# Reshaping a nanobody against an ABM domain-containing protein

The target is an ABM domain-containing protein: MSFVKYVAFIAKEGKRQELLDLILQIRDEVLANEPGTKLFHVVVDPENGEIITWQHYENDQALEDRHNGKTHGLWLEKKGELVGSFVSRKLPFA

The starting nanobody, numbered sequentially rather than by an antibody scheme: QVQLQESGGGLVQAGGSLRLSCTASGRASSLKDSGWFRQAPGKDREFVAAIPRSGKYTDNAGSVKGRFTISRDNAKNTVYLQMNSLKPEDTAVYYCAASDDYSDLDGGEVDYWGQGTQVTVSS

The two are predicted to dock like this:
Amino acid sequence: MSFVKYVAFIAKEGKRQELLDLILQIRDEVLANEPGTKLFHVVVDPENGEIITWQHYENDQALEDRHNGKTHGLWLEKKGELVGSFVSRKLPFA
Amino acid sequence: QVQLQESGGGLVQAGGSLRLSCTASGRASSLKDSGWFRQAPGKDREFVAAIPRSGKYTDNAGSVKGRFTISRDNAKNTVYLQMNSLKPEDTAVYYCAASDDYSDLDGGEVDYWGQGTQVTVSS
């Protein structure tokens, strides 16, 4: 069953652009190498600078593949310096 | 259902070490993420560390990075938190946490909580 991961980030002070660049790098690598990730959209809310992602996964295996991939290792290595807070939700399609 | 039971808490001098264990029972094979949170008196519960079922990439809070190591033994359905170089600021109730999904425990859903184990670091 396919689903969406909705993730919303507030970066640490002065780190928003670096966080955005990292997320975009990860998006590009995931879309190139992980066919179970069908869409990976990144937007920035102009009012508060929040970075929001919509990640469409084909099934649970696709999400597991994300967590076993090198881009996840890169994310975990860097997020502590860049992310102030985030919320992550797994959401079904209507 | 899954039940989580912590052990290994106690009183330790600053600079010392403790190893916490969290054993899952019930349908423990359903767990995808496991980890630890802590809550100091008068503060909000905070994320400490997480480990996926594969063990491949661990997630560690900045305040404990380099001092704490999370690991797991899937044959025993047990997750460990090795806590080294302990400071009085590490004093808290430590909660085992787990999810049936790769939910990024740091910012996502926790499906199961343990009852907590007290760690007290004396100065």
């Amino acid at each position: 069953m396919s689903f969406v991961k909705y993730v919303a980030f507030i970066a640490k002070e002065g780190k928003r652009q670096e966080l955005l660049d990292l997320i975009l790098q990860i998006r590009d690598e995931v879309l190139a190498n992980e066919p179970g990730t069908k869409l990976f959209h990144v937007v920035v809310d102009p009012e508060n600078g929040e970075i929001i992602t919509w990640q469409h996964y084909e099934n649970d295996q696709a999400l597991e593949d994300r967590h076993n991939g090198k881009t996840h290792g890169l994310w975990l290595e860097k997020k502590g310096e860049l992310v102030g807070s985030f919320v992550s939700r797994k959401l079904p399609f209507a | 259902q899954v039940q989580l039971q912590e052990s290994g808490g106690g009183l330790v001098q600053a600079g010392g070490s403790l190893r916490l264990s969290c054993t899952a029972s019930g349908r423990a094979s359903s767990l995808k993420d496991s980890g630890w949170f802590r809550q100091a008196p008068g503060k909000d519960r905070e994320f400490v560390a997480a480990i996926p079922r594969s063990g491949k990439y661990t997630d560690n809070a900045g305040s404990v990075k380099g001092r704490f190591t999370i690991s797991r033994d899937n044959a025993k359905n047990t997750v460990y938190l090795q806590m080294n170089s302990l400071k009085p600021e590490d004093t808290a109730v430590y909660y085992c946490a787990a999810s049936d999904d790769y939910s990024d425990l740091d910012g996502g859903e926790v499906d199961y909580w343990g009852q907590g184990t007290q760690v007290t670091v004396s100065s």

Every structure and effect here comes from computing and comparing predicted complexes, and nothing is measured.

## Trial 1: D33T, Y57F and D106E

Problem: The binder's Tyr57, in CDR2, rests against target Asn68, Gly69 and Gly73. Its Asp106, in CDR3, pairs with target Lys79 and touches Phe86, while its Asp33 has no steady partner. Explain what these swaps do to predicted binding.

Solution: They enhance predicted binding, giving a new running best. Phe57 adds target His72, Glu106 keeps both partners, and Thr33 stays unengaged. Binder Asp104 loses its bonds to target Lys5 and His67, so the contacts give no clear explanation.

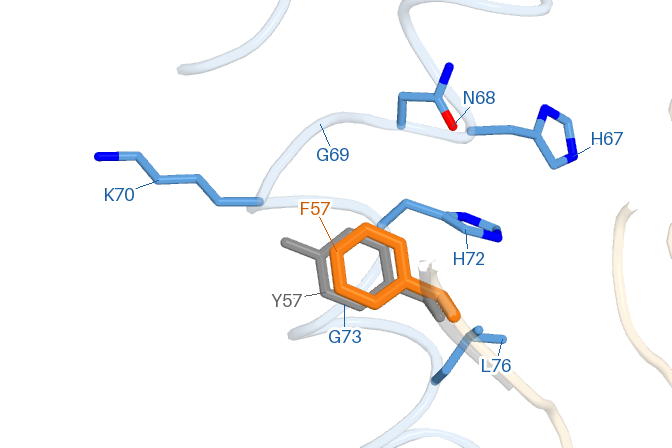
Y57F, with the old side chain gray, the new one orange and target residues, including Asn68 and His72, blue. Throughout, dashed lines are the polar contacts of just the one model drawn; the text follows the consensus of the predictions, so the two can differ.

## Trial 2: F57Y and D101E

Problem: Binder Phe57 covers target Asn68, Gly69, His72 and Gly73, and binder Asp101 forms a salt bridge with target Lys90. Which direction does predicted binding move?

Solution: Upward, and both swaps carry forward. Each position keeps its partners, while binder Glu109 gains a salt bridge to target Lys5 and a hydrogen bond to Ser88. A better-seated CDR3 may be the reason.

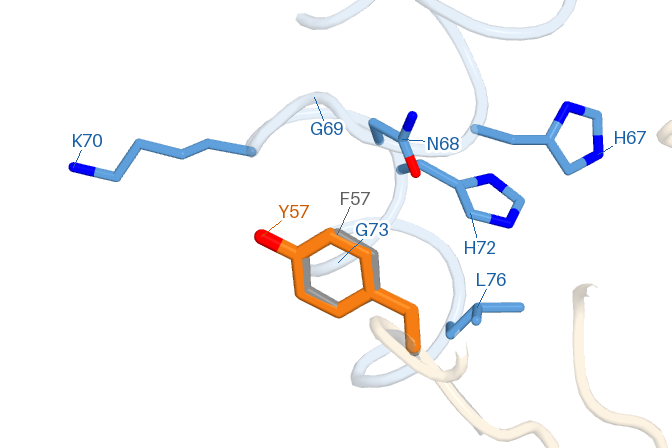
F57Y beside target Asn68, Gly69, His72 and Gly73.

## Trial 3: Y57F and Y102F

Problem: Binder Tyr57 lies on that same patch, and binder Tyr102 hydrogen-bonds to target Glu64 and touches His67. Without their hydroxyls, is the nanobody predicted to be stronger or weaker than the running best?

Solution: Neither; modelled binding is about equivalent, so the running best stands. Phe57 keeps its neighbours, and Phe102 nestles against target Leu63, Glu64 and His67. The rings seem to matter more than the hydroxyls.

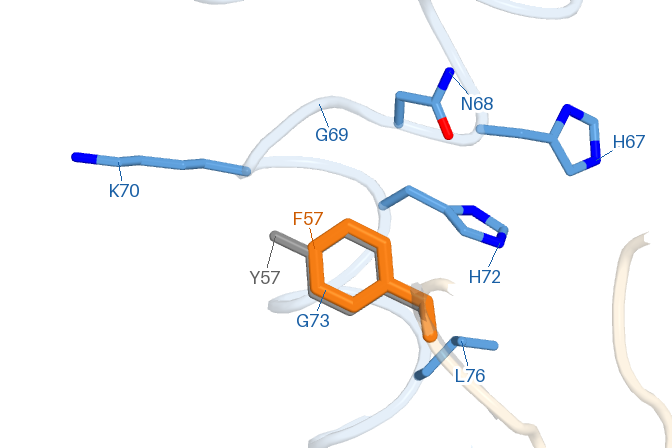
Y57F among target Asn68, Gly69, His72 and Gly73.

## Trial 4: Y57N, T58F and S103L

Problem: Binder Tyr57 covers the patch around target Gly73, while binder Thr58 and Ser103 only graze target Leu76 and His67, respectively. Judge the variant: does predicted binding drop?

Solution: Yes, steeply, and the swaps are discarded. The nanobody can no longer be placed reliably. Losing the ring or adding bulk at either grazing position could be responsible.

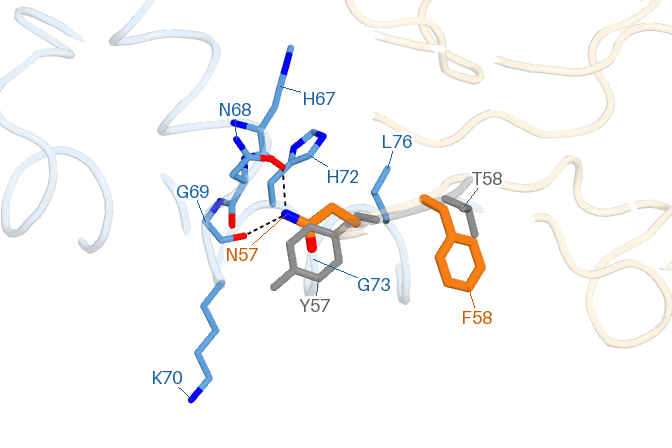
Y57N and T58F near target Asn68, His72 and Leu76.

## Trial 5: K56S and E109D

Problem: Binder Lys56 hydrogen-bonds to the backbone of target Asn68. Binder Glu109 bonds to target Lys5 and Ser88 and touches Arg89. Is shortening both neutral for predicted binding?

Solution: No, it is highly detrimental, and neither swap stays. Ser56 bonds to target Asn68, but binder Ser54 and Tyr57 let go of that residue, and Asp109 loses both bonds. The two loops probably loosen together.

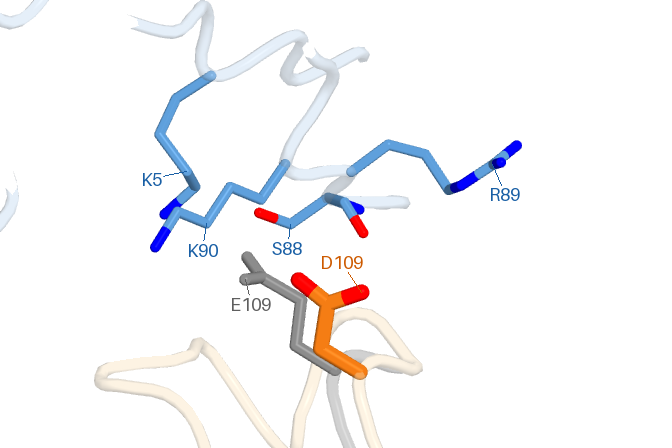
E109D near target Lys5, Ser88, Arg89 and Lys90.

## Trial 6: E101D and E109D

Problem: Binder Glu101 and Glu109 form salt bridges with target Lys90 and Lys5, respectively. Explain what trimming one carbon from each does to predicted binding.

Solution: It impairs predicted binding, so both glutamates remain. The salt bridges survive, but Asp109 loses target Ser88 and Arg89, suggesting that reach matters alongside charge.

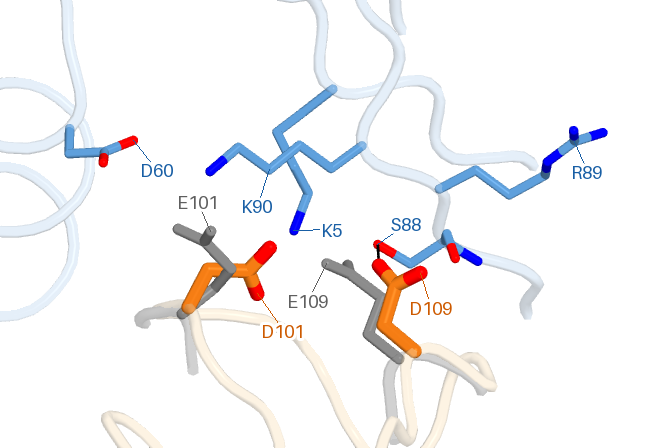
E101D and E109D with target Lys5, Ser88 and Lys90.

## Trial 7: E101G and E109L

Problem: These swaps remove the binder's charges facing target Lys90 and Lys5. Which direction does modelled binding move?

Solution: Downward, leaving the running best in place. Gly101 makes no lasting contact, and Leu109 touches target Ser88 and Arg89 without polar bonds. The two missing salt bridges are the likely cost.

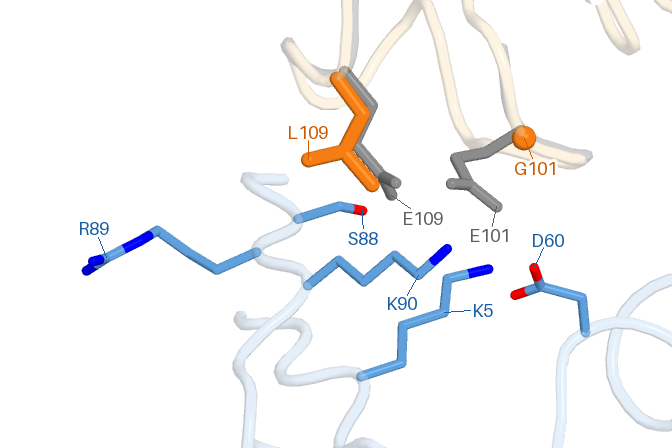
E101G and E109L with target Lys5, Arg89 and Lys90.

## Trial 8: G107A and E109Y

Problem: Binder Gly107 shares a backbone-to-backbone hydrogen bond with target Ser88, and binder Glu109 holds target Ser88 and Lys5. Is this variant predicted to be stronger or weaker than the running best?

Solution: Much weaker, and it is set aside. Ala107 touches target Phe86 but loses the backbone bond, while Tyr109 merely brushes target Ser88 and Lys90. Either larger side chain might push CDR3 off the target's strand.

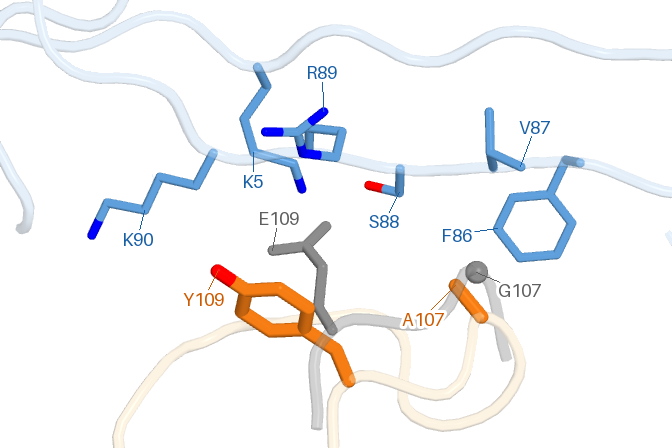
G107A and E109Y beside target Lys5, Phe86 and Ser88.

## Trial 9: Y57L, T58Y and E109N

Problem: Binder Tyr57 covers the patch around target Gly69, binder Thr58 skims target Leu76, and binder Glu109 pairs with target Lys5. Judge the variant: does computed binding drop?

Solution: Yes, sharply, so nothing carries forward. Leu57 loses target Gly69, and binder Lys56 loses its bond to target Asn68. Asn109 hydrogen-bonds to target Ser88 but cannot form a salt bridge. Losses in both loops probably contribute.

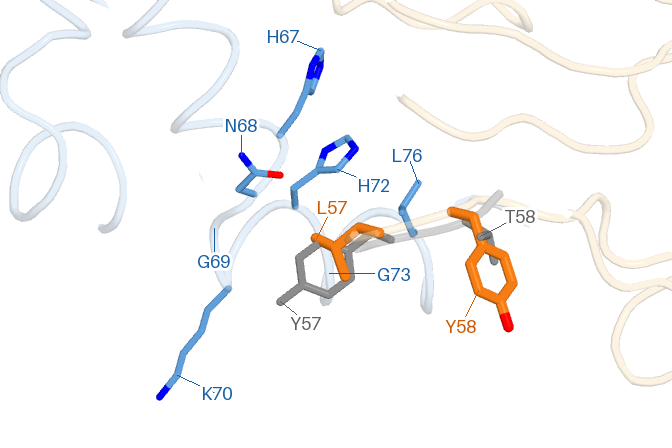
Y57L and T58Y near target Gly69, His72 and Leu76.

## Trial 10: E101W and G107V

Problem: Binder Glu101 pairs with target Lys90 but sits near the like-charged Asp60. Binder Gly107 bonds to target Ser88. Are these swaps neutral for predicted binding?

Solution: No, they are very damaging, and both are dropped. Trp101 leans on target Lys5, Leu63 and Lys90, but Val107 disengages, and binder Glu106 and Glu109 lose their salt bridges. Valine may distort the loop, masking whatever tryptophan contributes.

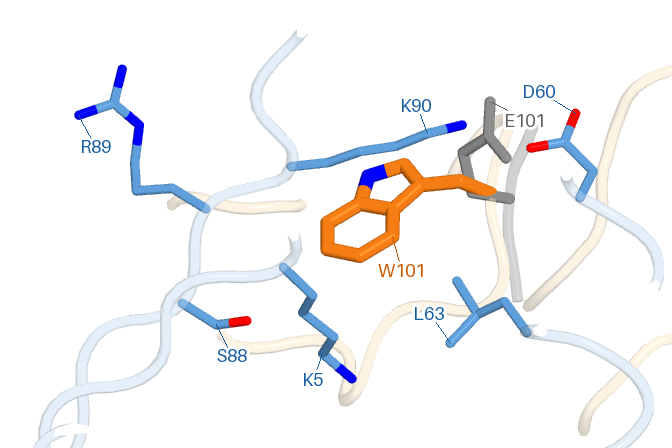
E101W among target Lys5, Asp60, Leu63 and Lys90.

## Trial 11: Y57S and E109N

Problem: Binder Tyr57 contacts target Asn68, Gly69, His72 and Gly73, while binder Glu109 bonds to target Lys5 and Ser88. Explain what these smaller polar residues do to predicted binding.

Solution: They severely impair it, and the running best holds. Both new residues make only glancing contact, and binder Ser54 and Lys56 release target Asn68. The ring may help position its CDR2 neighbours.

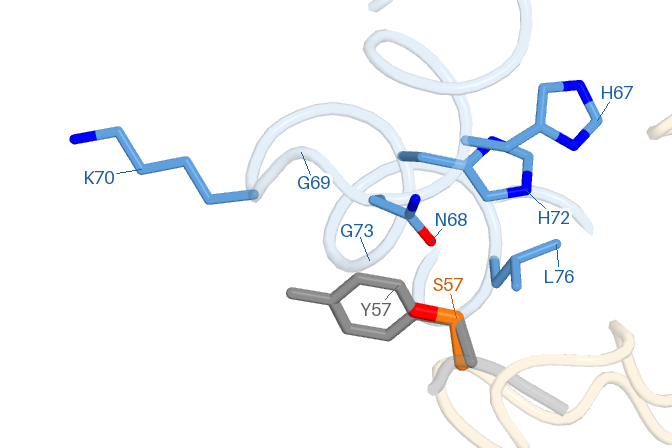
Y57S near target His67, Asn68, His72 and Leu76.

## Trial 12: S54N and Y102F

Problem: Binder Ser54 hydrogen-bonds to target Asn68, as binder Tyr102 does to target Glu64. Which direction does predicted binding move?

Solution: Upward, making this the running best. Asn54 keeps the bond to target Asn68, and Phe102 rests on target Glu64 and His67 without a hydrogen bond. Y102F was part of a neutral pair in trial 3, which hints that Asn54 helps, but neither swap is tested alone.

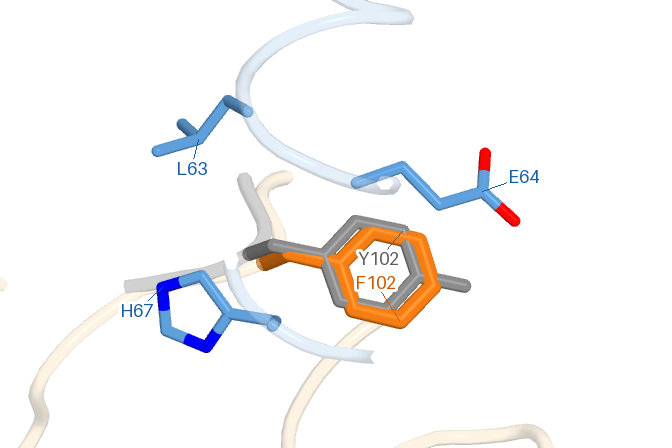
Y102F beside target Leu63, Glu64 and His67.

## Trial 13: D104Y and G107P

Problem: Binder Asp104 touches target Phe86, and binder Gly107 bonds to the backbone of target Ser88. Should we expect a stronger binder than the running best, or a weaker one?

Solution: A far weaker one is predicted, and it is discarded. No trustworthy arrangement of the complex emerges. Proline restricts the backbone and lacks an amide hydrogen, while tyrosine trades charge for bulk, so either could upset CDR3.

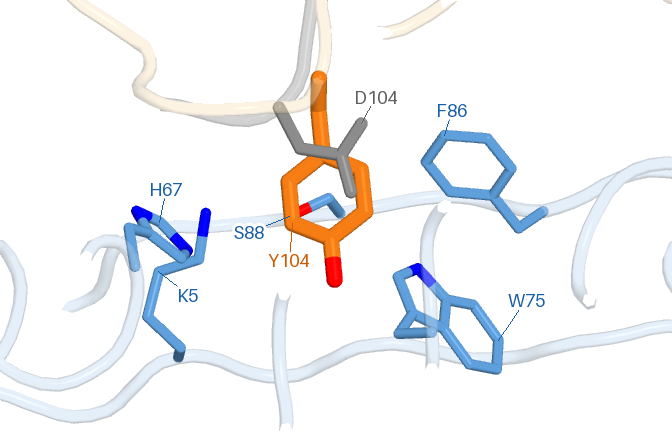
D104Y near target Lys5, His67, Trp75 and Phe86.

## Trial 14: E101Y

Problem: Binder Glu101 forms a salt bridge with target Lys90, close to target Asp60. Judge the tyrosine variant: does predicted binding drop?

Solution: No, it climbs, and Tyr101 joins the running best. The ring lies against target Leu63 and Lys90. Nonpolar contact, plus relief from repulsion by Asp60, apparently outweighs the lost salt bridge.

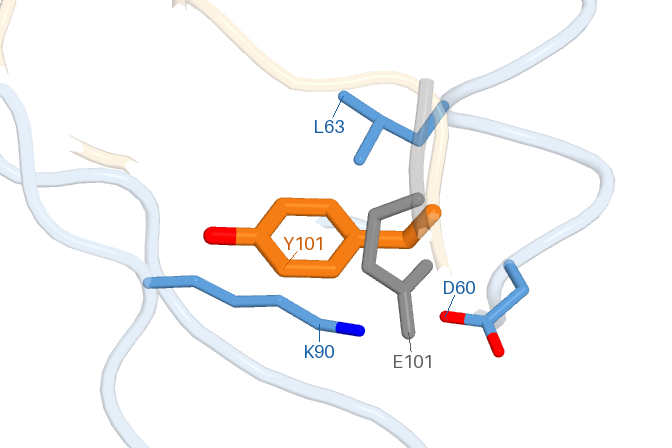
E101Y with target Asp60, Leu63 and Lys90.

## Trial 15: Y101E and F102P

Problem: Binder Tyr101 touches target Leu63 and Lys90, and binder Phe102 touches target Glu64 and His67. Is replacing both rings neutral for modelled binding?

Solution: No, it is strongly detrimental, so the rings stay. Glu101 again sits by target Asp60 and Lys90. Pro102 touches target Leu63 and Glu64 and makes a backbone bond to His67, while binder Lys32 pairs with target Glu64. Undoing the previous gain probably explains some of the loss, and proline may strain the loop.

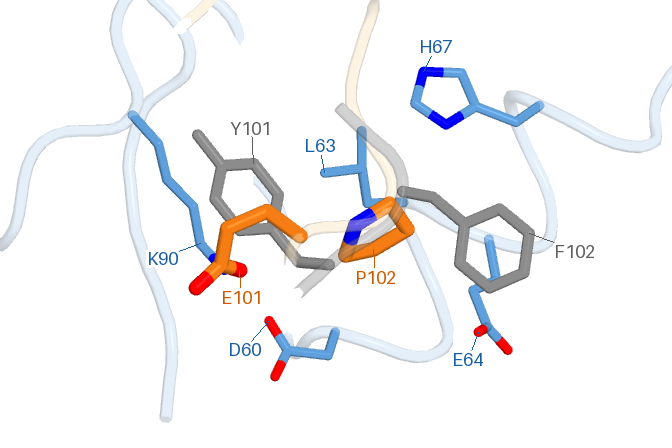
Y101E and F102P near target Asp60, Glu64, His67 and Lys90.

## Trial 16: F102W and D104F

Problem: Binder Phe102 rests on target Glu64 and His67. Binder Asp104 now pairs with target Lys5 as well as touching Phe86. Explain what enlarging both does to predicted binding.

Solution: It greatly impairs predicted binding, and neither swap is kept. The modelled placement is too uncertain to read, but crowding and the loss of an acid beside Lys5 are plausible causes.

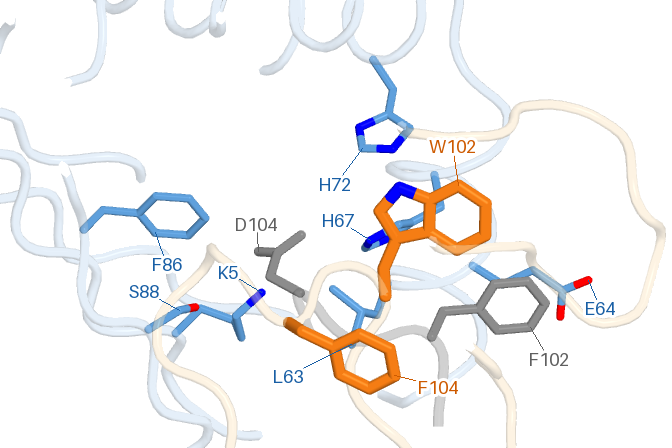
F102W and D104F, overlaid on the earlier design's pose, near target Lys5, His67 and Phe86.

## Trial 17: D104T and E106I

Problem: Binder Asp104 and Glu106 both touch target Phe86 and pair with target Lys5 and Lys79, respectively. Which direction does computed binding move?

Solution: Far downward, so both acids remain. The variant finds no dependable seat on the target. Removing two salt bridges is a likely cause, though their shares cannot be separated.

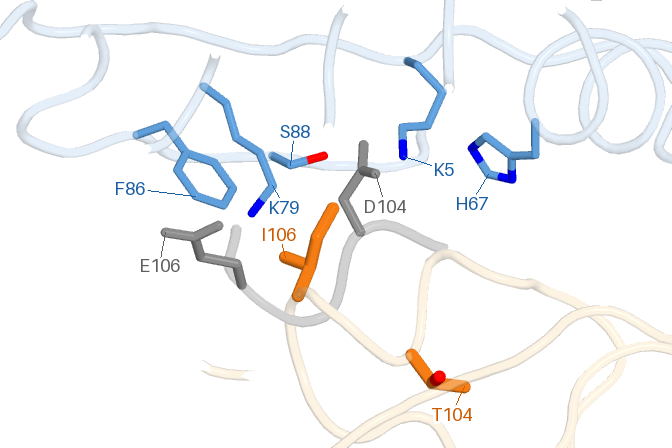
D104T and E106I with target Lys5, Lys79 and Phe86.

## Trial 18: G107V

Problem: Binder Gly107 meets target Ser88 backbone to backbone. With valine as the only swap, is the predicted binder stronger or weaker than the running best?

Solution: Much weaker, and glycine stays. Val107 has no steady contact, and binder Glu106 exchanges its salt bridge to target Lys79 for contact with Val87 and Ser88. The loop probably needs glycine's small size or flexibility to lie along the strand.

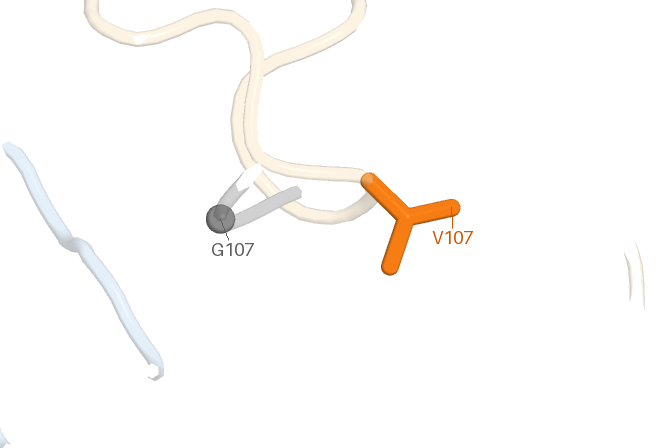
G107V, with the old binder overlaid on the new pose and no target residue near enough to draw.

## Trial 19: Y57K

Problem: Binder Tyr57 lies against target Asn68, His72 and Gly73. Is lysine here a neutral change for predicted binding?

Solution: No, it is severely detrimental, and tyrosine stays. The complex has no convincing predicted geometry. A flexible, charged chain presumably cannot replace a flat ring over the helix surface that Gly73 leaves open.

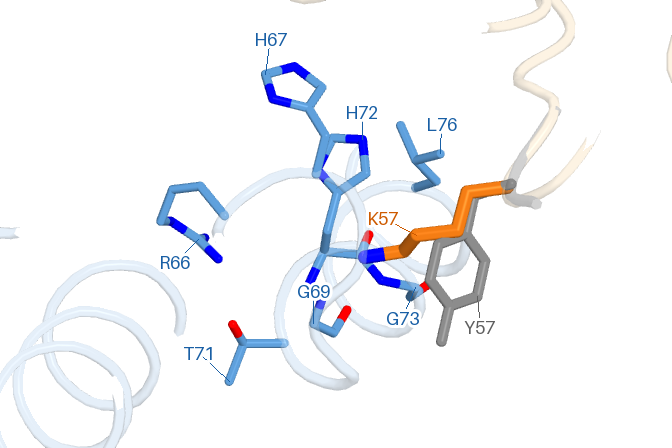
Y57K, overlaid on the earlier design's pose, near target Gly69, His72 and Gly73.

## The final design

The overall best comes from trial 14 and carries D33T, S54N, D101Y, Y102F and D106E. It is predicted to bind far better than the start, through a confidently modelled interface.

Its sequence is: QVQLQESGGGLVQAGGSLRLSCTASGRASSLKTSGWFRQAPGKDREFVAAIPRNGKYTDNAGSVKGRFTISRDNAKNTVYLQMNSLKPEDTAVYYCAASDYFSDLEGGEVDYWGQGTQVTVSS

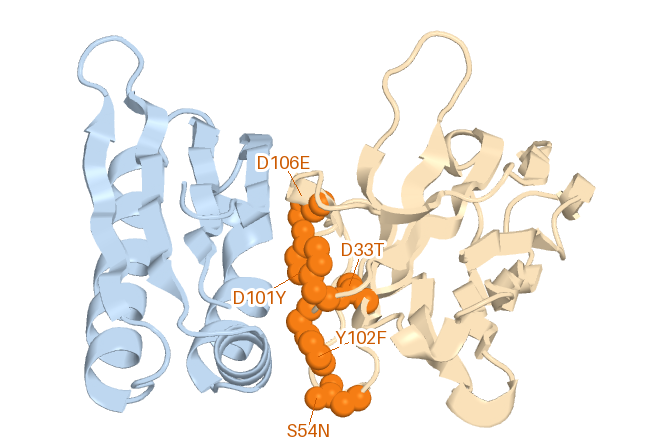
The final complex, with the target pale blue, the binder pale orange and side chains that differ from the start as orange spheres.

## What this target wants

The predictions favor aromatic rings against the target's helices: tyrosine or phenylalanine at binder position 57, over target His72 and Gly73, and at 102, against target Glu64 and His67. At 101 they prefer tyrosine to glutamate, probably because target Leu63 offers nonpolar contact while Asp60 repels acids.

They also favor binder acids at 104 and 109 facing target Lys5, and at 59 and 106 facing target Lys79, with glutamate's reach preferred at 109. Binder Asn54 and Lys56 supply hydrogen bonds to target Asn68. These lessons are less certain, since position 59 is never varied and the others change only alongside other swaps.

The clearest things to avoid, each computed to be very costly alone, are lysine at 57 and valine at 107. Every variant lacking the ring at 57 or the glycine at 107 fares far worse, so the predictions favor keeping that ring on the helix and that glycine's backbone paired with target Ser88.